Mutating an antibody Fv against a PaaI family thioesterase

The starting design was an antibody Fv, a pair of heavy and light variable domains, modelled against strands and a neighbouring loop of a PaaI family thioesterase from a Dehalococcoidales bacterium. All structures and binding outcomes here were computed, not measured. Residues are numbered sequentially along each chain, and those labelled heavy or light belong to the antibody.

Target: MPTSKENKEQQISLLTDKIKTEPITSFLQSEILEISEGYSRVSLVMRPEFQNFHGIVFGGIIMSLADQAFGSASNSMAYPSVASNLNVYFIASAKVGDTLTAEGRVIKSGRKAGFTEVTVVNQDNKLVARATGVTIPTKQGE

Starting design: VH: EVQLVESGGGVVQPGRSLRLSCAASGFTFSRSAMHWVRQAPGRGLEWVAVILFSDSDKHYVDSVKGRFTISRDNSKNTLYLQMNSLRAEDTAVYFCASPKGGGVGRLQYWGQGTLVTVSS VL: DIQMTQSPSSLSASVGDRVTITCRASQSIGSRLNWYQQKPGKAPNLLIFAAAILASGVPSRFSGSGSGTEFTLTISSLQPEDFAAYYCLQHYSTPWTFGQGTRLEIK

Folding the sequences together gives this model.
């Protein structure tokens, strides 16, 4: 029988597989770089169709990437959990061709709520966005 | 400046072992996926293995599974490939490659390669 | 495993010609397709990533297109330094696979 650490690693592996195969991951074509207990790292290439009317990357795409990291990290601690809110602060613009990487870190995982922060950087490790959010652990399927 | 320098290649007999090293500099090694890619003389490129951020997050091409082990030492900024039970078809120039901050798949940075020859 | 089939395997062309190389995936890979150039005795050099995005420092005469299963690398006006081998790489699922390569030679 696997140890307690091995059971957690198996659970994280299963969660990772689920997230990698989610339709939204396929739609965005994001890469799930790492999911571990209370942590996630996801990257996304900024494709030409992600531009807004100013010719820079649409903020909603950056929010979507941040949300993937947020949900991945949160669910690694308390599965299943649903988002109550996610607040995103756009610090710098992103351009077509940038690879953005979002890192999610659970700050607190309580019985009634989980708190997670996200940072988004570009390929040069320059800050593009920060986010904070709250999740609510749920009964399965709710 | 990103630099990747492979070493440890040589001539070995079939069935023997060899360990390749790749010294990395100019980027945050511990936060980058690392790959081995090989090229047999006069042939095309073949992806061999990747190691991500966890020591358990490794993937290999089928032909080397069970024989090759990719590993990394983040304190030395060094990538390794332990090659056991070498076969003639493993003869190739071995490159290490990295996306740096470009996700996992944008293999932008490459070493110049080290030659492994497996022959009687 | 995902098979990547490049065509043509070799091609002769003159400076100034427009050249097209294609790569077909055995299943959909979205846009997770890179193009590389390799000169004899040298490491590969990234030209295009995400199927269509030009890597930094690569001349604008190179372009990529396609998604899903069909991908194209185009060189709009060949220069002497473009005579090399070209490879596509899928990074959609492991094992990652290169096409067999296209050798571009001077006519």
């Amino acid at each position: 029988m696997p140890t307690s650490k091995e059971n957690k690693e198996q659970q994280i592996s299963l969660l990772t597989d689920k997230i990698k195969t989610e339709p939204i991951t396929s739609f965005l074509q994001s890469e799930i770089l790492e999911i571990s207990e209370g942590y996630s790292r996801v990257s996304l290439v900024m494709r030409p169709e992600f531009q807004n009317f100013h010719g820079i990357v649409f903020g909603g795409i950056i929010m979507s990437l941040a949300d993937q990291a947020f949900g991945s990290a949160s669910n690694s601690m308390a599965y299943p959990s649903v988002a109550s809110n996610l607040n995103v602060y756009f610090i710098a613009s992103a351009k077509v061709g940038d690879t953005l990487t979002a890192e999610g870190r659970v700050i607190k995982s309580g019985r009634k709520a989980g708190f997670t922060e996200v940072t988004v950087v570009n390929q040069d490790n320059k800050l593009v966005a920060r986010a904070t959010g709250v999740t609510i652990p749920t009964k399965q399927g709710e | 400046e990103v630099q990747l320098v492979e070493s440890g290649g040589g001539v070995v007999q079939p069935g023997r072992s060899l360990r390749l090293s790749c010294a990395a500099s100019g980027f945050t090694f511990s936060r980058s996926a690392m790959h081995w890619v090989r090229q047999a003389p006069g042939r095309g490129l073949e992806w061999v293995a990747v190691i991500l951020f966890s020591d358990s997050d490794k993937h290999y091409v089928d032909s080397v599974k069970g024989r090759f082990t990719i590993s990394r030492d983040n304190s030395k900024n060094t990538l390794y490939l332990q090659m056991n039970s070498l076969r003639a078809e493993d003869t190739a120039v071995y490159f290490c490659a990295s996306p740096k901050g470009g996700g996992v798949g944008r293999l932008q940075y490459w070493g110049q390669g080290t030659l492994v020859t497996v022959s009687s | 495993d995902i098979q990547m089939t490049q065509s043509p395997s070799s091609l002769s062309a003159s400076v100034g010609d427009r050249v097209t190389i294609t790569c077909r995936a055995s299943q959909s890979i979205g846009s997770r397709l890179n193009w590389y150039q390799q000169k004899p005795g040298k490491a590969p050099n990234l030209l295009i990533f995400a199927a269509a995005i030009l890597a930094s420092g690569v001349p604008s005469r190179f372009s990529g297109s396609g998604s899903g299963t069909e991908f194209t690398l185009t060189i709009s006006s060949l220069q002497p330094e473009d005579f090399a081998a070209y490879y596509c790489l899928q990074h959609y699922s492991t094992p990652w696979t290169f096409g067999q390569g296209t050798r571009l030679e001077i006519k």

Heavy Arg31 in CDR-H1 formed a salt bridge with target Glu103, lay near the like charges of target Arg41 and Arg105, and packed on Arg41 with a backbone hydrogen bond. Heavy Phe53 rested on target Leu33, Glu34 and Arg41. In CDR-H3, the backbone of heavy Val104 bonded to target Glu31, and heavy Arg106 to target Thr99 and the Gly97 backbone. Light Ser31 and Arg32 met the target loop at Gln29 and Ser30, while light Phe49 and Ile53 covered the patch at target Val45 and Gly97. Each mutant was compared with its parent, the best design up to that point.

The first mutant, heavy G103S with light R32W, was predicted to be very harmful. No reliable pose emerged. Heavy Gly103 had lain lightly against target Glu31, Leu33, Ser43 and Thr99, perhaps with no room for a side chain, and tryptophan replaced an arginine that hydrogen-bonded to the target loop's backbone. Either could have been responsible.

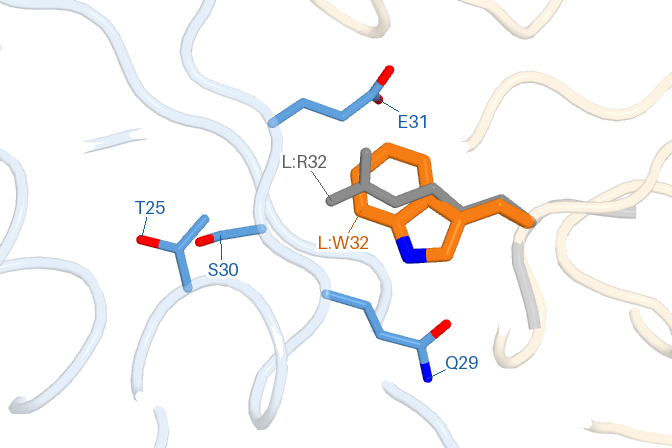
Light R32W beside target Gln29, Ser30 and Glu31, with the old side chain gray, the new one orange and target residues blue. Only one of the repeated predictions is pictured each time, with dashes for its possible hydrogen bonds; only those that persist from model to model count as bonds in the text.

Heavy R31H with light R32H was expected to hurt badly. The complex could not be modelled with confidence. Histidine is shorter than arginine and mostly neutral, so it may have failed to reach target Glu103 from the heavy chain or the Gln29 and Ser30 backbone from the light.

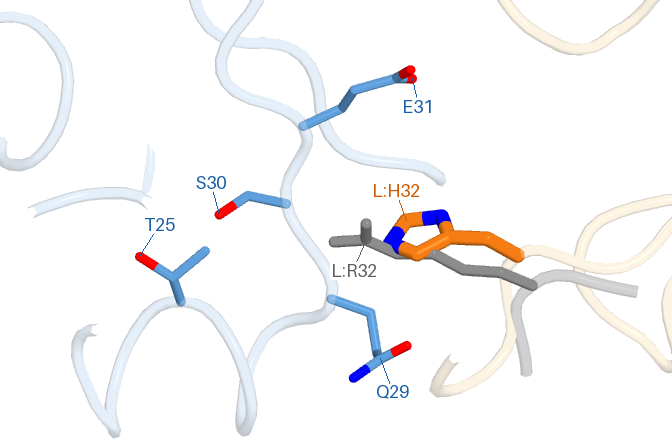
Light R32H near target Thr25, Gln29, Ser30 and Glu31.

Pairing heavy R31K with light R32Y was predicted to be harmful. Light Tyr32 reproduced the arginine's contacts with the target loop. Heavy Lys31 kept the backbone bond to target Arg41 but lost the packing there and the Glu103 salt bridge, although the pairing left the cause uncertain.

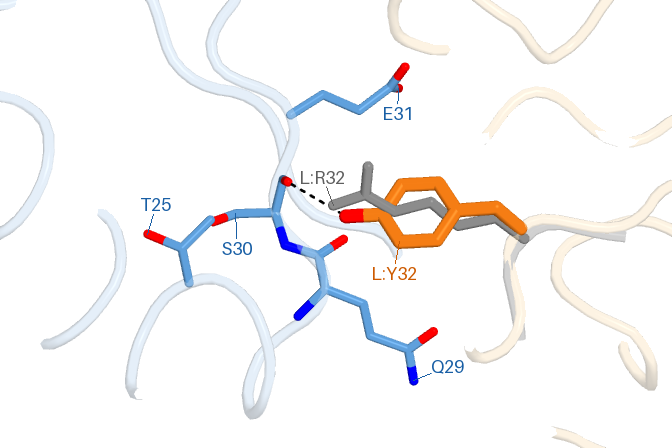
Light R32Y alongside target Gln29, Ser30 and Glu31.

On its own, heavy R31D was expected to hurt severely. It left no dependable pose. Target Arg41 and Arg105 might seem to invite an acid, but the arginine's salt-bridge partner had been Glu103, which probably repelled the aspartate.

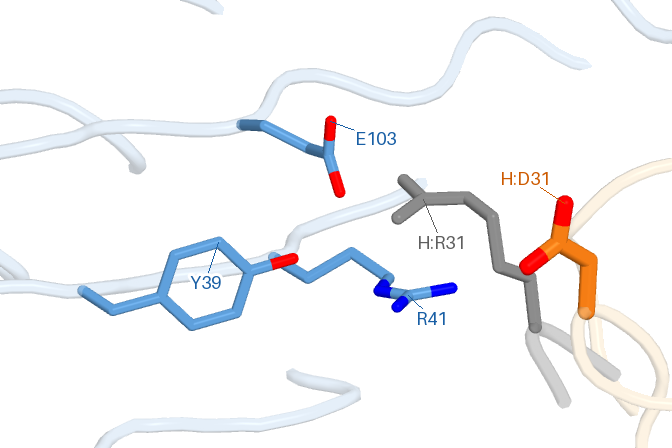
Heavy R31D with target Tyr39, Arg41 and Glu103.

Heavy G105I was predicted to be very harmful. The glycine had only grazed target Glu31, yet isoleucine gave no trustworthy pose. CDR-H3 may have needed glycine's small size or backbone freedom here to position its neighbours, heavy Val104 and Arg106.

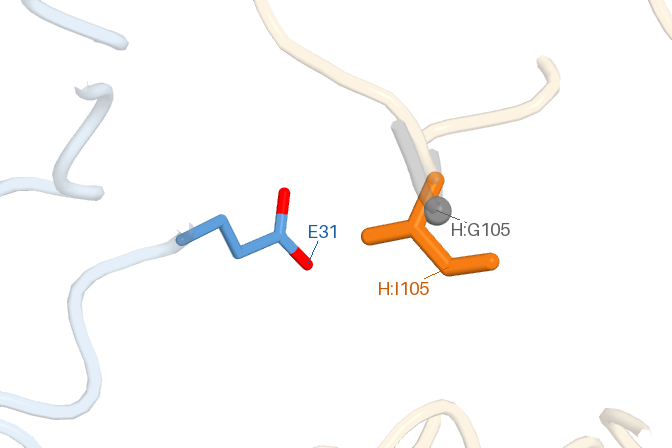
Heavy G105I next to target Glu31.

Together, heavy R31K and L52F were predicted to be harmless, with no real gain. Heavy Lys31 only brushed target Arg41, and heavy Phe52 lost the leucine's faint contact with target Leu33. The Glu103 salt bridge thus appeared dispensable in this setting, which cast some suspicion on light Tyr32 in the earlier lysine mutant.

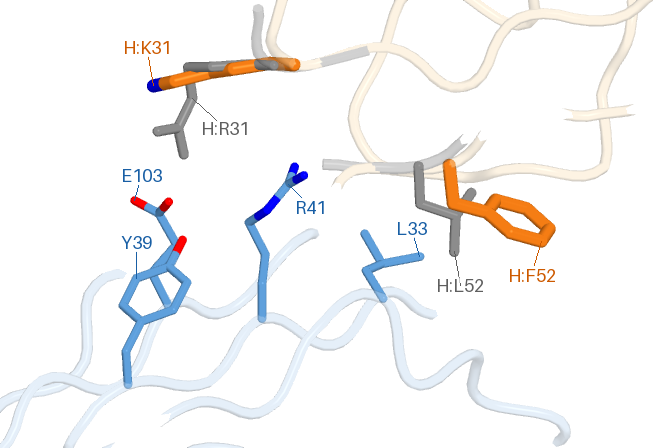
Heavy R31K and L52F with target Leu33, Tyr39, Arg41 and Glu103.

Heavy G102N with light F49Y was expected to hurt greatly. Without a credible pose, the mutations could not be separated. One added a side chain to a CDR-H3 glycine that skimmed target Thr99, and the other added a hydroxyl to the framework ring lying on target Val45 and Gly97.

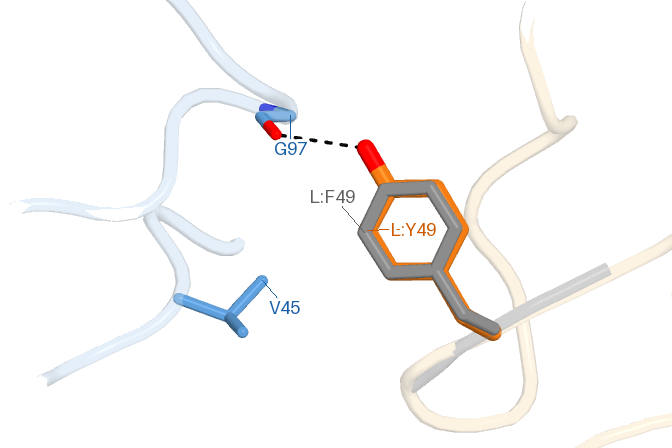
Light F49Y by target Val45 and Gly97.

Light S31Y with light R32K was predicted to be helpful, and this mutant became the parent. Light Tyr31 kept the backbone bond to target Gln29 and reached farther than serine, packing on target Arg47 and hydrogen-bonding to Glu49. Light Lys32 still packed on target Gln29 and bonded to the Ser30 backbone, but lost the bond to the Gln29 backbone. The tyrosine's added reach was a plausible, unisolated source of the gain.

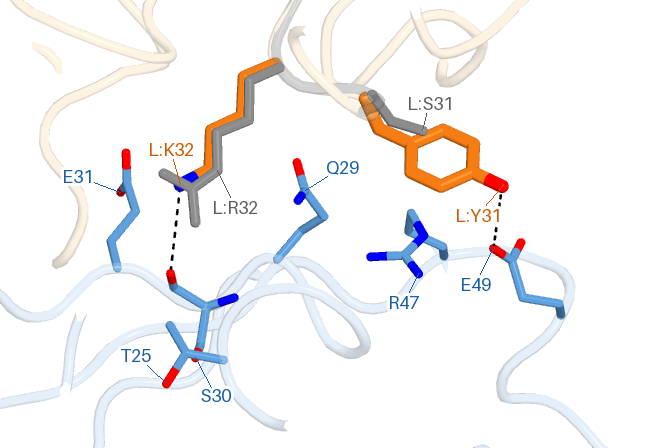
Light S31Y and R32K with target Gln29, Ser30, Glu31, Arg47 and Glu49.

The next mutant combined heavy T28S, F53M and V104I with light F49Y and was expected to help, so all four were carried forward. Light Tyr49 preserved the packing on target Val45 and Gly97 and added a hydrogen bond to the Gly97 backbone. Heavy Met53 kept target Leu33 but let go of Arg41, heavy Ile104 kept its backbone bond to target Glu31 but no longer packed on Leu33, and heavy position 28 stayed out of steady contact. Bonds from light Lys32 to target Ser30 and light His91 to target Glu31 also disappeared. The tyrosine's new bond may have outweighed these losses, and its acceptance here pointed to heavy G102N as the earlier problem.

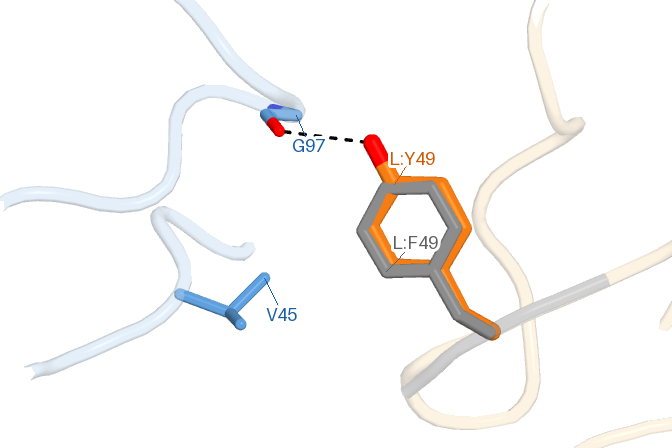
Light F49Y against target Val45 and Gly97.

A large setback came with heavy R31K, M53F and G105P plus light I29G, a set predicted to be very harmful. Heavy Phe53 regained target Arg41, and light Lys32 gained a bond to the target Ser30 backbone and a salt bridge with Glu31. However, heavy Lys31 and Pro105 had no stable target contact, heavy Ile104 lost its bond to target Glu31, and light Tyr31 lost target Glu49. Proline may have distorted CDR-H3, while light Gly29, still only brushing target Gln29, may have loosened CDR-L1.

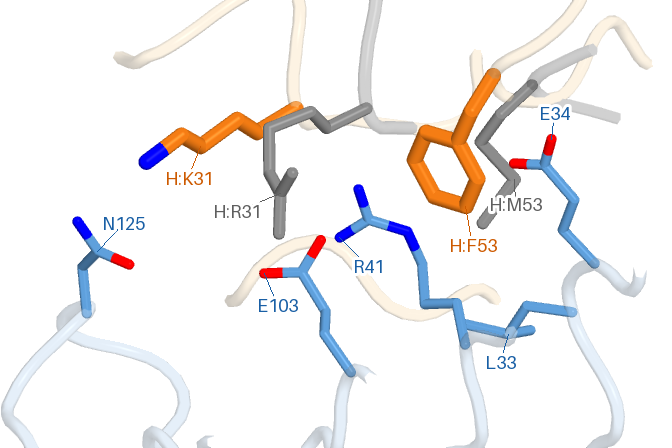
Heavy M53F and R31K with target Leu33, Glu34, Arg41, Glu103 and Asn125.

The single mutation light W96F was expected to help and was kept. Neither ring in this CDR-L3 position touched the target consistently, but heavy Ile104 now packed on target Leu33. The smaller ring perhaps let CDR-H3 settle differently.

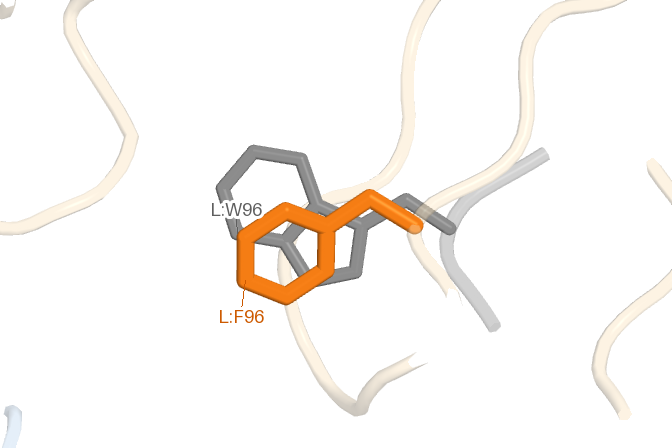
Light W96F, with no target residue close enough to be drawn.

Light Y31Q with light Y92K was predicted to be harmless but no improvement, so the parent stayed. Light Gln31 retained the backbone bond to target Gln29 and the packing on Arg47, and traded the Glu49 bond for bonds to Gln29 and Arg47. Light Lys92 gave up a marginal contact with target Gln29. Apparently a long polar side chain could stand in for the ring at light position 31.

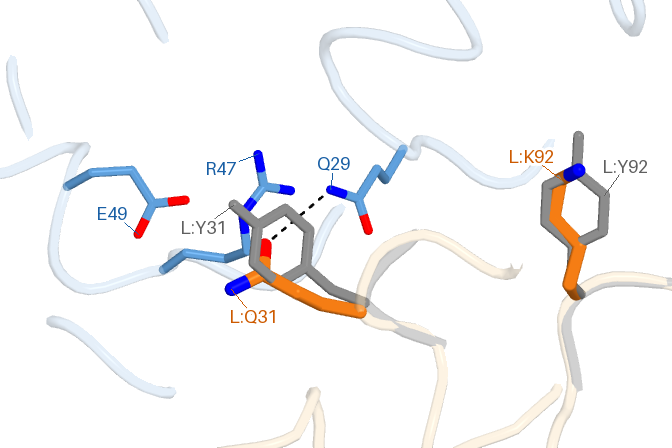
Light Y31Q and Y92K near target Gln29, Arg47 and Glu49.

Reverting with light K32R and Y49F was expected to hurt substantially. Light Arg32 bonded to the backbone of target Gln29 and Ser30 but did not pack on Gln29. Light Phe49 kept its packing but lacked the bond to the target Gly97 backbone, and heavy Arg106 lost its bond there too. This suggested that the hydroxyl helped organize the Gly97 patch, though the arginine could have shared the blame.

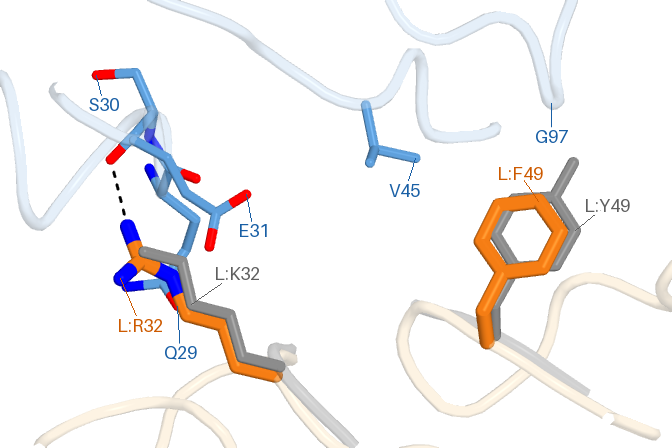
Light K32R and Y49F with target Gln29, Ser30, Glu31, Val45 and Gly97.

Heavy D57T with light A52T was predicted to be helpful, and both were retained. Heavy Thr57 lost the aspartate's slight contact with target Leu33, and light Thr52 just reached target Pro48. Elsewhere, heavy Arg31 gained a hydrogen bond to target Asn125 and heavy Met53 packed on target Arg41, while heavy Ile104 left Leu33. The mutated residues' own contacts did not explain the gain.

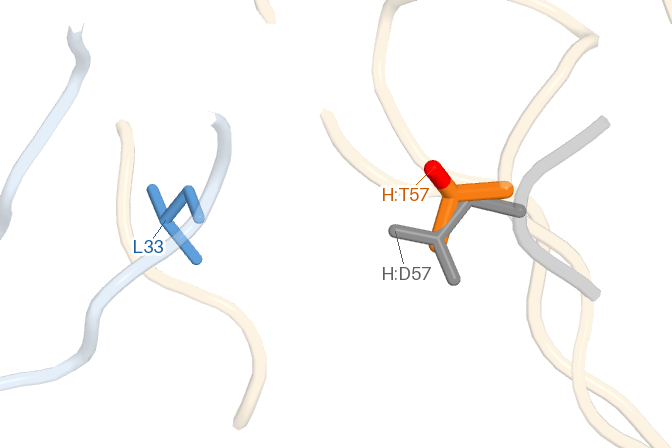
Heavy D57T near target Leu33.

That mutant was the best overall, with a confidently modelled interface and a large predicted improvement on the start. It carried heavy T28S, F53M, D57T and V104I, and light S31Y, R32K, F49Y, A52T and W96F.

Final design: VH: EVQLVESGGGVVQPGRSLRLSCAASGFSFSRSAMHWVRQAPGRGLEWVAVILMSDSTKHYVDSVKGRFTISRDNSKNTLYLQMNSLRAEDTAVYFCASPKGGGIGRLQYWGQGTLVTVSS VL: DIQMTQSPSSLSASVGDRVTITCRASQSIGYKLNWYQQKPGKAPNLLIYAATILASGVPSRFSGSGSGTEFTLTISSLQPEDFAAYYCLQHYSTPFTFGQGTRLEIK

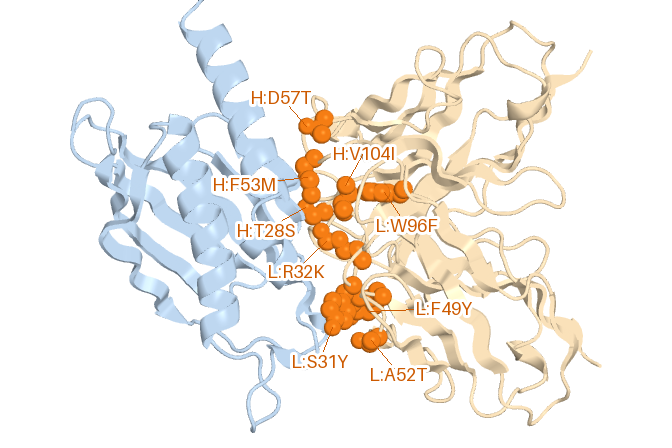
The whole final complex, with the target pale blue, the binder pale orange and side chains that differ from the start as orange spheres.

Overall, the predictions favored light Tyr49 packed on target Val45 and bonded to the Gly97 backbone, with heavy Arg106 holding target Gly97 and Thr99. They favored tyrosine or glutamine at light 31 to reach target Arg47, and lysine at light 32 against the target's Gln29 and Ser30 loop. Along the strands, the preferred design placed heavy Arg31 by target Glu103, a hydrophobic heavy 53 on target Arg41, and the backbones of heavy Gly103 and Ile104 against target Ser43 and Glu31. Away from direct contact, phenylalanine was preferred to tryptophan at light 96.

The predictions argued against aspartate at heavy 31 and isoleucine at heavy 105. Every mutant that replaced heavy Gly102, Gly103 or Gly105, or put a ring at light 32, also fared worse, although most carried other changes. The models favored a glycine-rich CDR-H3 lying against the strands, with longer polar side chains reaching the target on either side.